A nanobody against a winged helix-turn-helix protein

An arginine on one of the target's helices marks this site, offering a charged tip on a long, partly nonpolar stem. The target is a winged helix-turn-helix domain-containing protein from Planctomycetota, possibly just one domain of it.

Target sequence: MTPNHRSNDPPTSAMAGRDMESSGLARMQRGRCLRAVIETPGLTAREIEDRTEVKAHKRLPELRQSGLVVNGPARVCRISGRRAMTWLPAKHATTSRGDCA

Starting nanobody: QVQLVESGGGLVRTGGSLRLSCAASGSSSGDLVFKWYRQAPGLQREWIATIFDNGVKLYASSVEGRFTGSRENEETVYLYLNNLEPEDTAVYYCEVVDIDTLTSYWGQGTQVTVSS

The predicted pose of the binder on its target:
Amino acid sequence: MTPNHRSNDPPTSAMAGRDMESSGLARMQRGRCLRAVIETPGLTAREIEDRTEVKAHKRLPELRQSGLVVNGPARVCRISGRRAMTWLPAKHATTSRGDCA
Amino acid sequence: QVQLVESGGGLVRTGGSLRLSCAASGSSSGDLVFKWYRQAPGLQREWIATIFDNGVKLYASSVEGRFTGSRENEETVYLYLNNLEPEDTAVYYCEVVDIDTLTSYWGQGTQVTVSS
């Protein structure tokens, strides 16, 4: 009795972020986020979204995985009022384990 | 696909200077972040500089003040190595990160040898 092995495709394509990943949209958004972090280190993702009008919550982790940005100390976000991690340009060897200190 | 051509390495005496170059070619431009590394024999690869797509530069403390990066255009960067010392002897590598695809590409390295 194992009902989870049906071969039906999940109907998730309509909710996929394909518009954000295809063409040039994701590239433009990553570029704007990276520039914001470099120009003003120490913003939260929400503050970056407010400044850039792009979806920084998705783009910043992608840039972190590529070794371009790292997280800094958490603080109260000036836009949301909630604690959030900050974002900084990466200043470490790519072979080192993520050393945010 | 991005291809990297590194050049500019060589043999210099203590106190000398070199200019390394890293030129990227391929389907992407203007969205490239260039990073420089070096690896001396028996040591781990060390990050030394990053040149962002907007021209902002970061340096490791071991080279700050002596090495200077510059961006000639969207696809080519230089690293000026000044006041070289024997401890700077290493293979110098360029990595480029394409922001569009989040893919890294590496050069084969260029040898810098500093003699006393």

That arginine is R30, and the nanobody's CDR3 loop lies against it. Numbering is sequential along each chain, with no antibody scheme applied. All structures and effects here come from computer prediction, not measurement. Each round makes substitutions in the template, meaning the best nanobody so far, and is compared with it.

Q: What does Y59F do in CDR2, where the tyrosine only grazes the target's K91?

A: It scores about level with the template and is not kept. Phenylalanine grazes K91 too, so the hydroxyl probably contributes little.

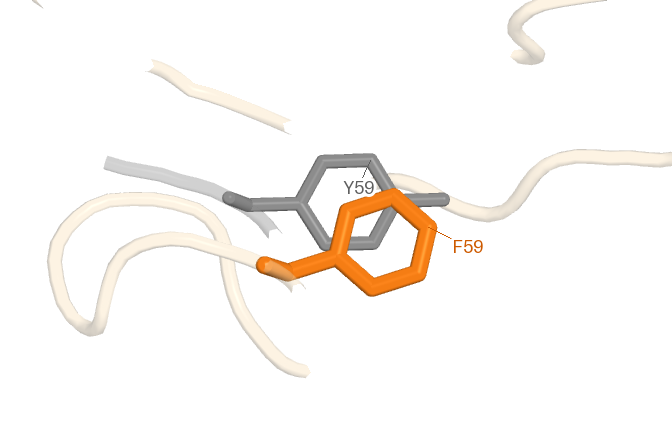
Y59F, with no target residue near enough to draw; close-ups show the old side chain in gray, the new in orange and target residues in blue. The close-ups each come from a single predicted structure, whose polar contacts are dashed; the text follows the consensus of the predictions, so the two can differ.

Q: V97 in CDR3 rests on the target's L68. How does V97Y fare?

A: It scores below the template and is dropped. The variant has no reliable modelled position on the target, perhaps because a tyrosine ring is too bulky for the space beside L68.

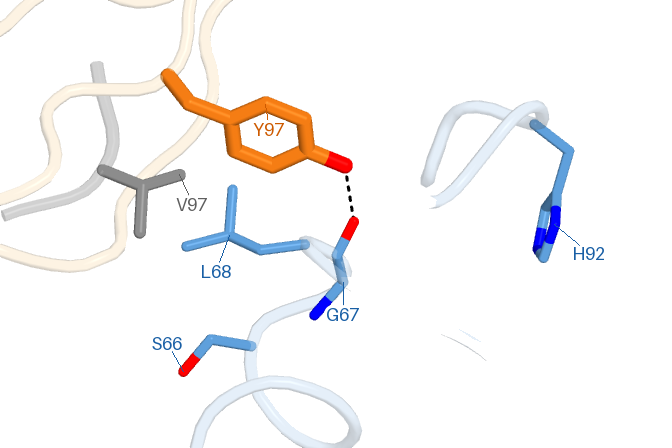
V97Y with the target's S66, G67, L68 and H92.

Q: K35 in CDR1 hydrogen-bonds to the backbone of the target's G67, and L58 in CDR2 lies against its P89. What about K35L/L58D?

A: The pair is expected to hurt and is set aside. Its placement is uncertain. Leucine cannot make lysine's hydrogen bond, and aspartate brings charge to a nonpolar contact, so either could be responsible.

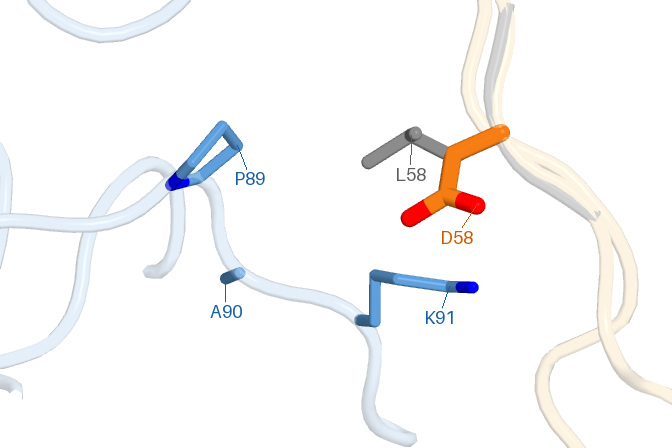
L58D, laid onto the template's pose, with the target's P89, A90 and K91.

Q: N54 in CDR2 brushes the target's R35, I38 and E39. What happens with N54Q?

A: The prediction hardly moves, and N54 stays. The longer glutamine settles against R35, but that contact apparently adds little.

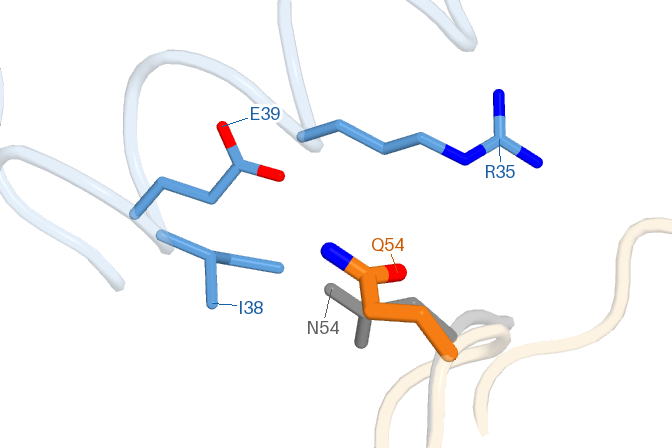
N54Q with the target's R35, I38 and E39.

Q: L102 in CDR3 sits against the target's R30 and E62. What is the effect of L102E?

A: It scores far below the template and is discarded. No dependable complex emerges. Glutamate might pair with R30, but it probably loses leucine's snug nonpolar fit and is repelled by E62.

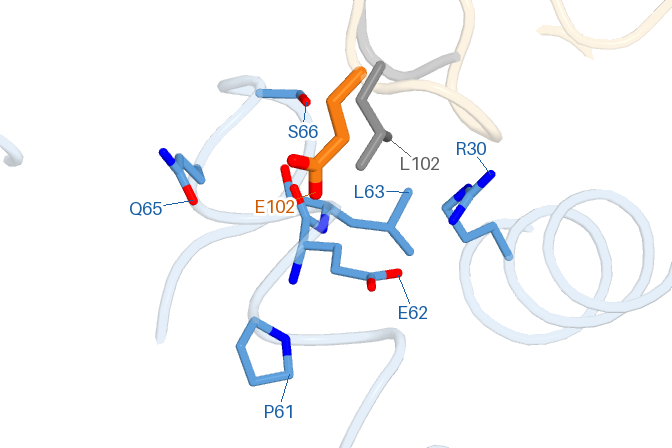
L102E, laid onto the template's pose, with the target's R30, E62 and S66.

Q: V33 in CDR1 touches the target's L68, while F52 in CDR2 covers its L34 and I38. How does V33F/F52R compare?

A: This pair is expected to hurt greatly and is not kept. The nanobody cannot be placed with confidence. Crowding at L68 and a charge on the hydrophobic patch are both plausible causes.

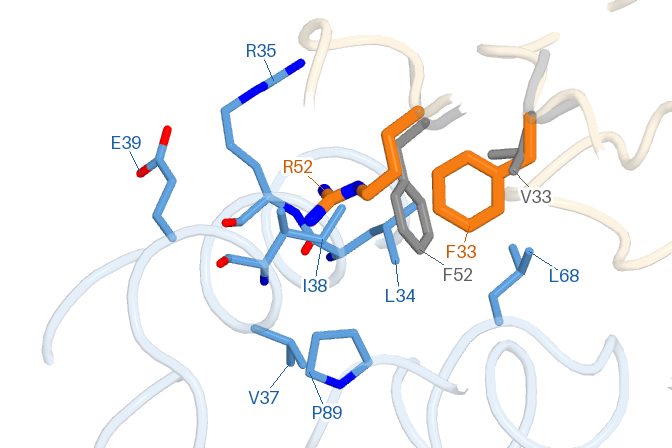
V33F/F52R, laid onto the template's pose, with the target's L34, I38, L68 and P89.

Q: I99 in CDR3 contacts the target's R30 and L34, and its backbone hydrogen-bonds to R30. What does I99E do?

A: The template stays, as the variant scores below it. The binding arrangement is left in doubt. Despite the nearby arginine, the space beside L34 probably suits a nonpolar side chain.

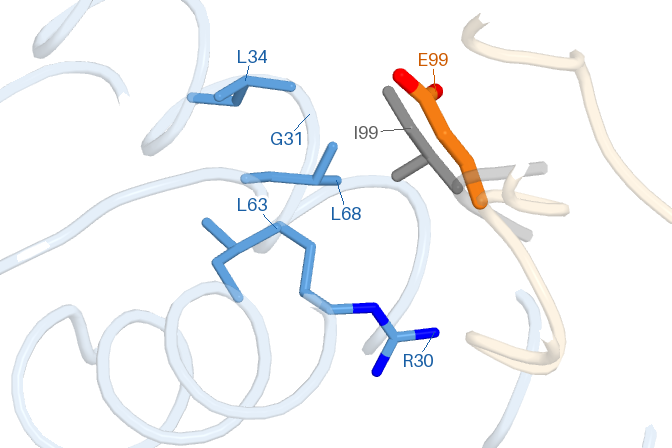
I99E with the target's R30, L34, L63 and L68.

Q: N54 lightly touches the target's R35, I38 and E39, while D100 in CDR3 leans on its R27 and makes a backbone hydrogen bond to its R30. What about N54D/D100E?

A: Together they are expected to hurt, so neither is retained. Without a trustworthy pose the cause is unclear, though the new negative charge could be unwelcome near the target's E39.

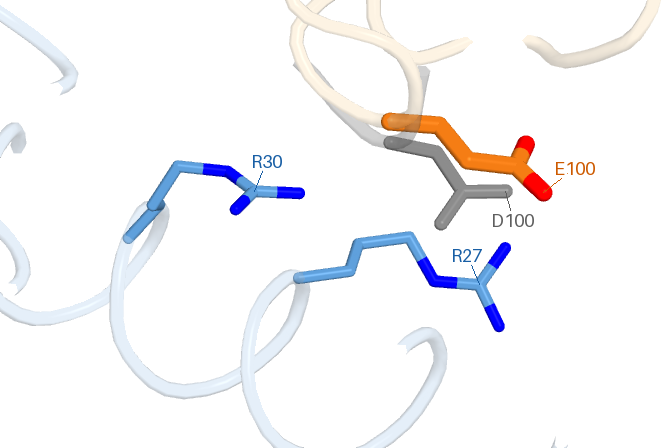
D100E with the target's R27 and R30.

Q: D53 in CDR2 barely reaches the target's L34 and R35, and I99 lies on its R30 and L34. How does D53M/I99V fare?

A: It scores above the template and replaces it. Methionine now packs against L34 and R35, while valine keeps isoleucine's contacts, including the backbone hydrogen bond. Extra nonpolar packing is a likely reason, but neither substitution is tested alone.

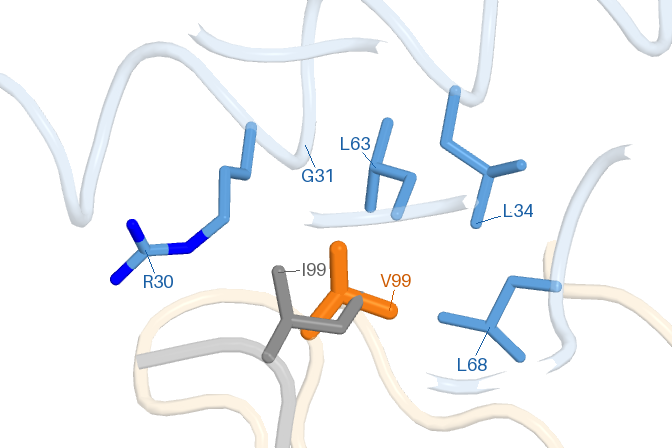
I99V with the target's R30, L34, L63 and L68.

Q: F52 now lies across the target's L34, I38 and P89. What does F52Y do?

A: This substitution is expected to help, and it joins the template. The ring keeps its packing, and tyrosine adds hydrogen bonds to the backbone of the target's L68 and A90. Its hydroxyl seems to satisfy polar groups at the edge of the hydrophobic patch.

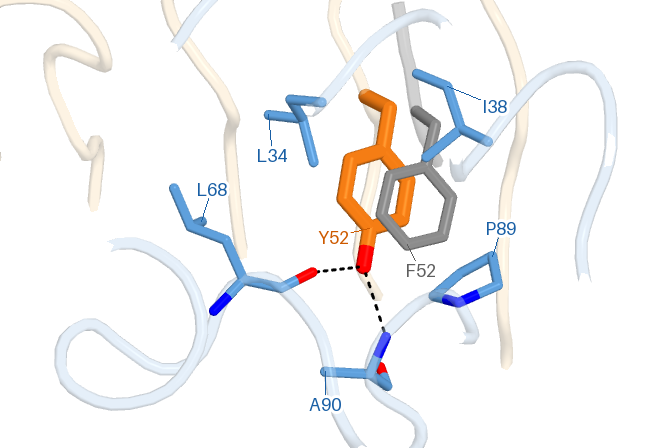
F52Y with the target's L34, I38, L68, P89 and A90.

Q: N54 now rests on the target's I38, and V99 packs against its R30 and L34 with a backbone hydrogen bond to R30. What happens with N54W/V99W?

A: The variant scores far below the template and is dropped. It finds no convincing fit. Tryptophan may be too large where valine and isoleucine fit, although either substitution could be at fault.

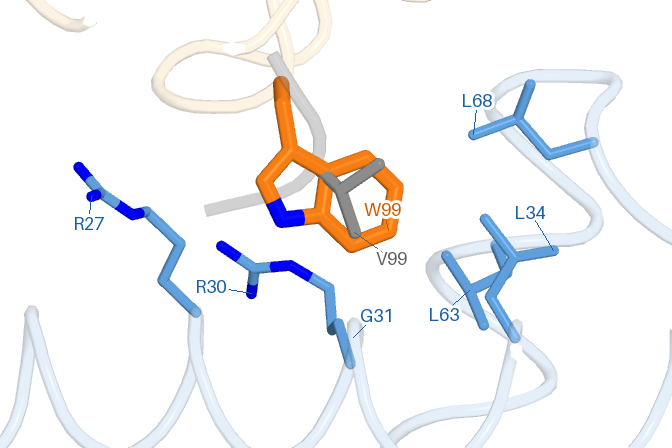
V99W with the target's R30, L34, L63 and L68.

Q: Y52 covers the target's L34, I38 and P89 and bonds to its backbone, while L102 meets its R30, E62 and S66. What about Y52L/L102F?

A: A large drop puts it below the template, which stands. The modelled complex is unreliable. Leucine gives up the ring and hydroxyl, and phenylalanine may crowd its surroundings, but their effects cannot be separated.

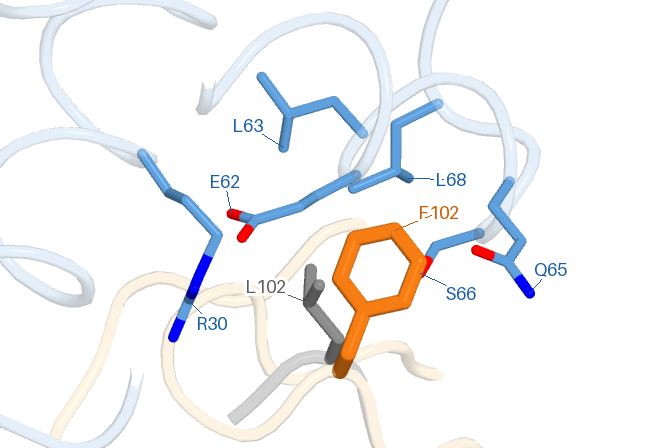
L102F, laid onto the template's pose, with the target's R30, E62 and S66.

Q: V56 in CDR2 only skims the target's I38. How does V56L compare?

A: Leucine scores above valine and is carried forward. It packs against both I38 and the target's P89, so its extra reach probably covers more of the nonpolar surface.

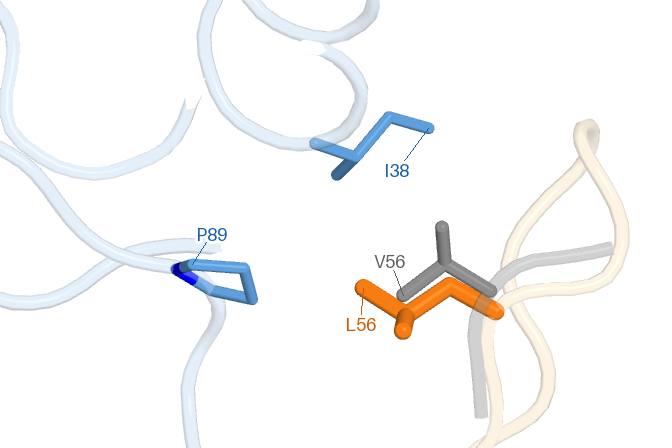
V56L with the target's I38 and P89.

Q: With L102 against the target's R30 and E62, what does L102W do?

A: It is expected to hurt badly, and leucine stays. Tryptophan keeps both contacts, reaches the target's Q65, and hydrogen-bonds to its S66 and the backbone of E62. These contacts do not explain the result, though the large ring may strain the fit.

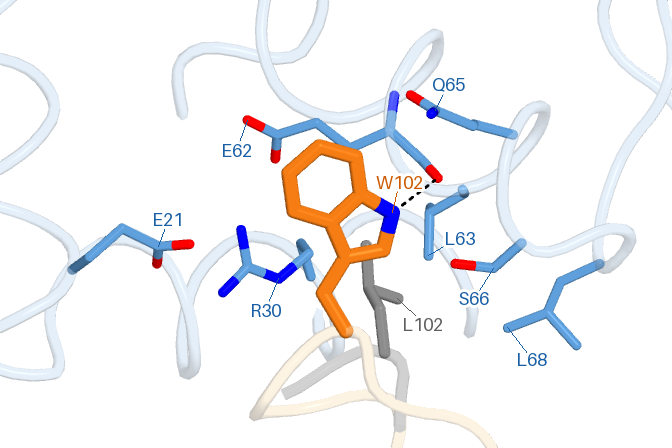
L102W with the target's R30, E62, Q65 and S66.

Q: D31 in CDR1 forms a salt bridge with the target's R35, and K57 in CDR2 has no lasting target contact. How does D31N/K57T fare?

A: The pair scores above the template and takes its place. Asparagine hydrogen-bonds to R35, as does the backbone of the nanobody's G30, while T57 makes no consistent contact. The loop may sit better against R35, but neither substitution can be credited alone.

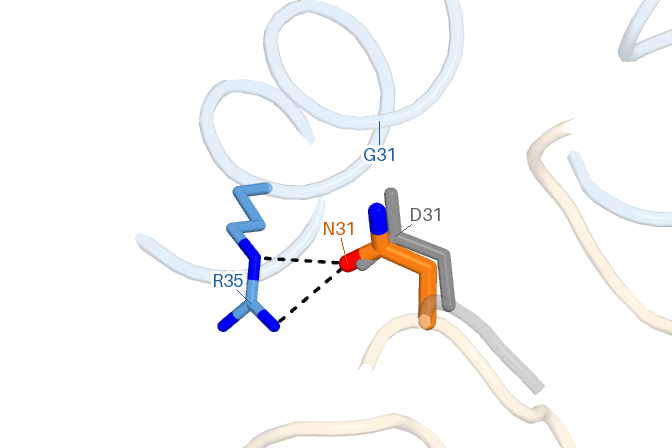
D31N with the target's G31 and R35.

Q: D100 hydrogen-bonds to the target's R30 through its backbone. What happens with D100G?

A: The two score about the same, so D100 remains. Glycine keeps the bond, suggesting that the side chain is dispensable. The nanobody's T101 and L102 gain contacts with the target's R27 and S66 respectively, without clear benefit.

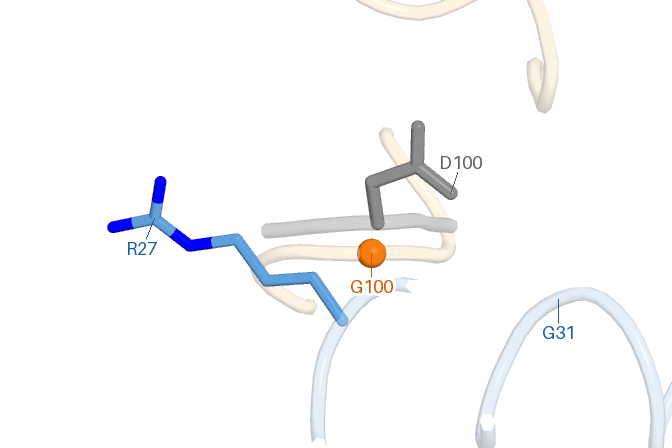
D100G with the target's R27 and G31.

Q: Y52 packs on the target's L34, I38 and P89 and bonds to the backbone of its L68 and A90, while D100's backbone bonds to its R30. What about Y52F/D100Y?

A: This variant scores below the template and is not adopted. Phenylalanine keeps the packing but loses the hydrogen bonds. Y100 keeps the R30 bond and touches the target's R27, and L102 meets its S66. The earlier F52Y round points to the lost hydroxyl, though Y100 may contribute.

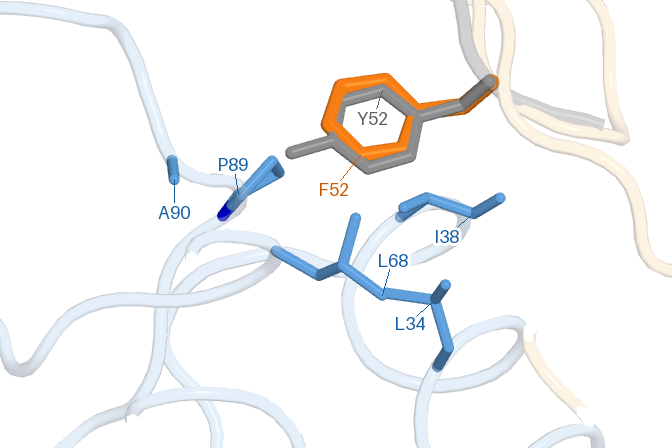
Y52F with the target's L34, I38, L68, P89 and A90.

The best design carries D31N/F52Y/D53M/V56L/K57T/I99V. It scores far above the starting nanobody, and its interface is predicted with confidence.

Final nanobody: QVQLVESGGGLVRTGGSLRLSCAASGSSSGNLVFKWYRQAPGLQREWIATIYMNGLTLYASSVEGRFTGSRENEETVYLYLNNLEPEDTAVYYCEVVDVDTLTSYWGQGTQVTVSS

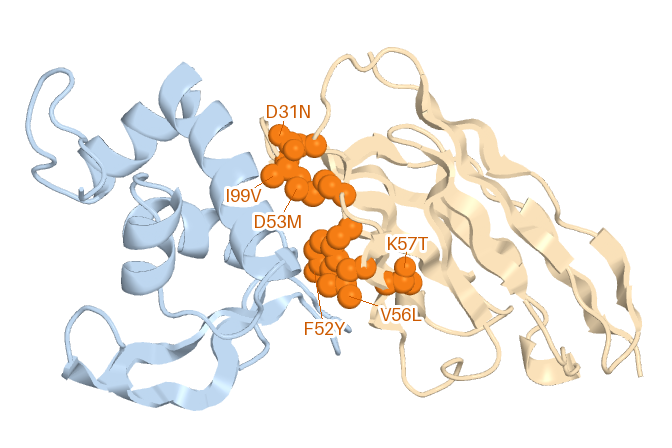
The final complex, with the target in pale blue, the nanobody in pale orange and side chains that differ from the start as orange spheres.

Q: What does this target want from a binder?

A: The predictions favor nonpolar cover for the target's L34, I38 and P89. The nanobody supplies it with leucine at 56, methionine at 53 and tyrosine at 52, which also hydrogen-bonds to the target's backbone. Around the target's R30 and L68, they favor modest aliphatic side chains: valine at the nanobody's 97 and 99, and leucine at 102.

The modelled interface also has the nanobody's V33 on the target's L68, L58 on P89, and framework W47 on K91 and H92. Polar links join the nanobody's G30 and N31 to the target's R35, K35 to G67, the backbone of D100 to R30, and E64 to K91.

The predictions argue against glutamate at the nanobody's 99 or 102, even with an arginine nearby, and against large rings at 97 or 102, even when a ring adds contacts.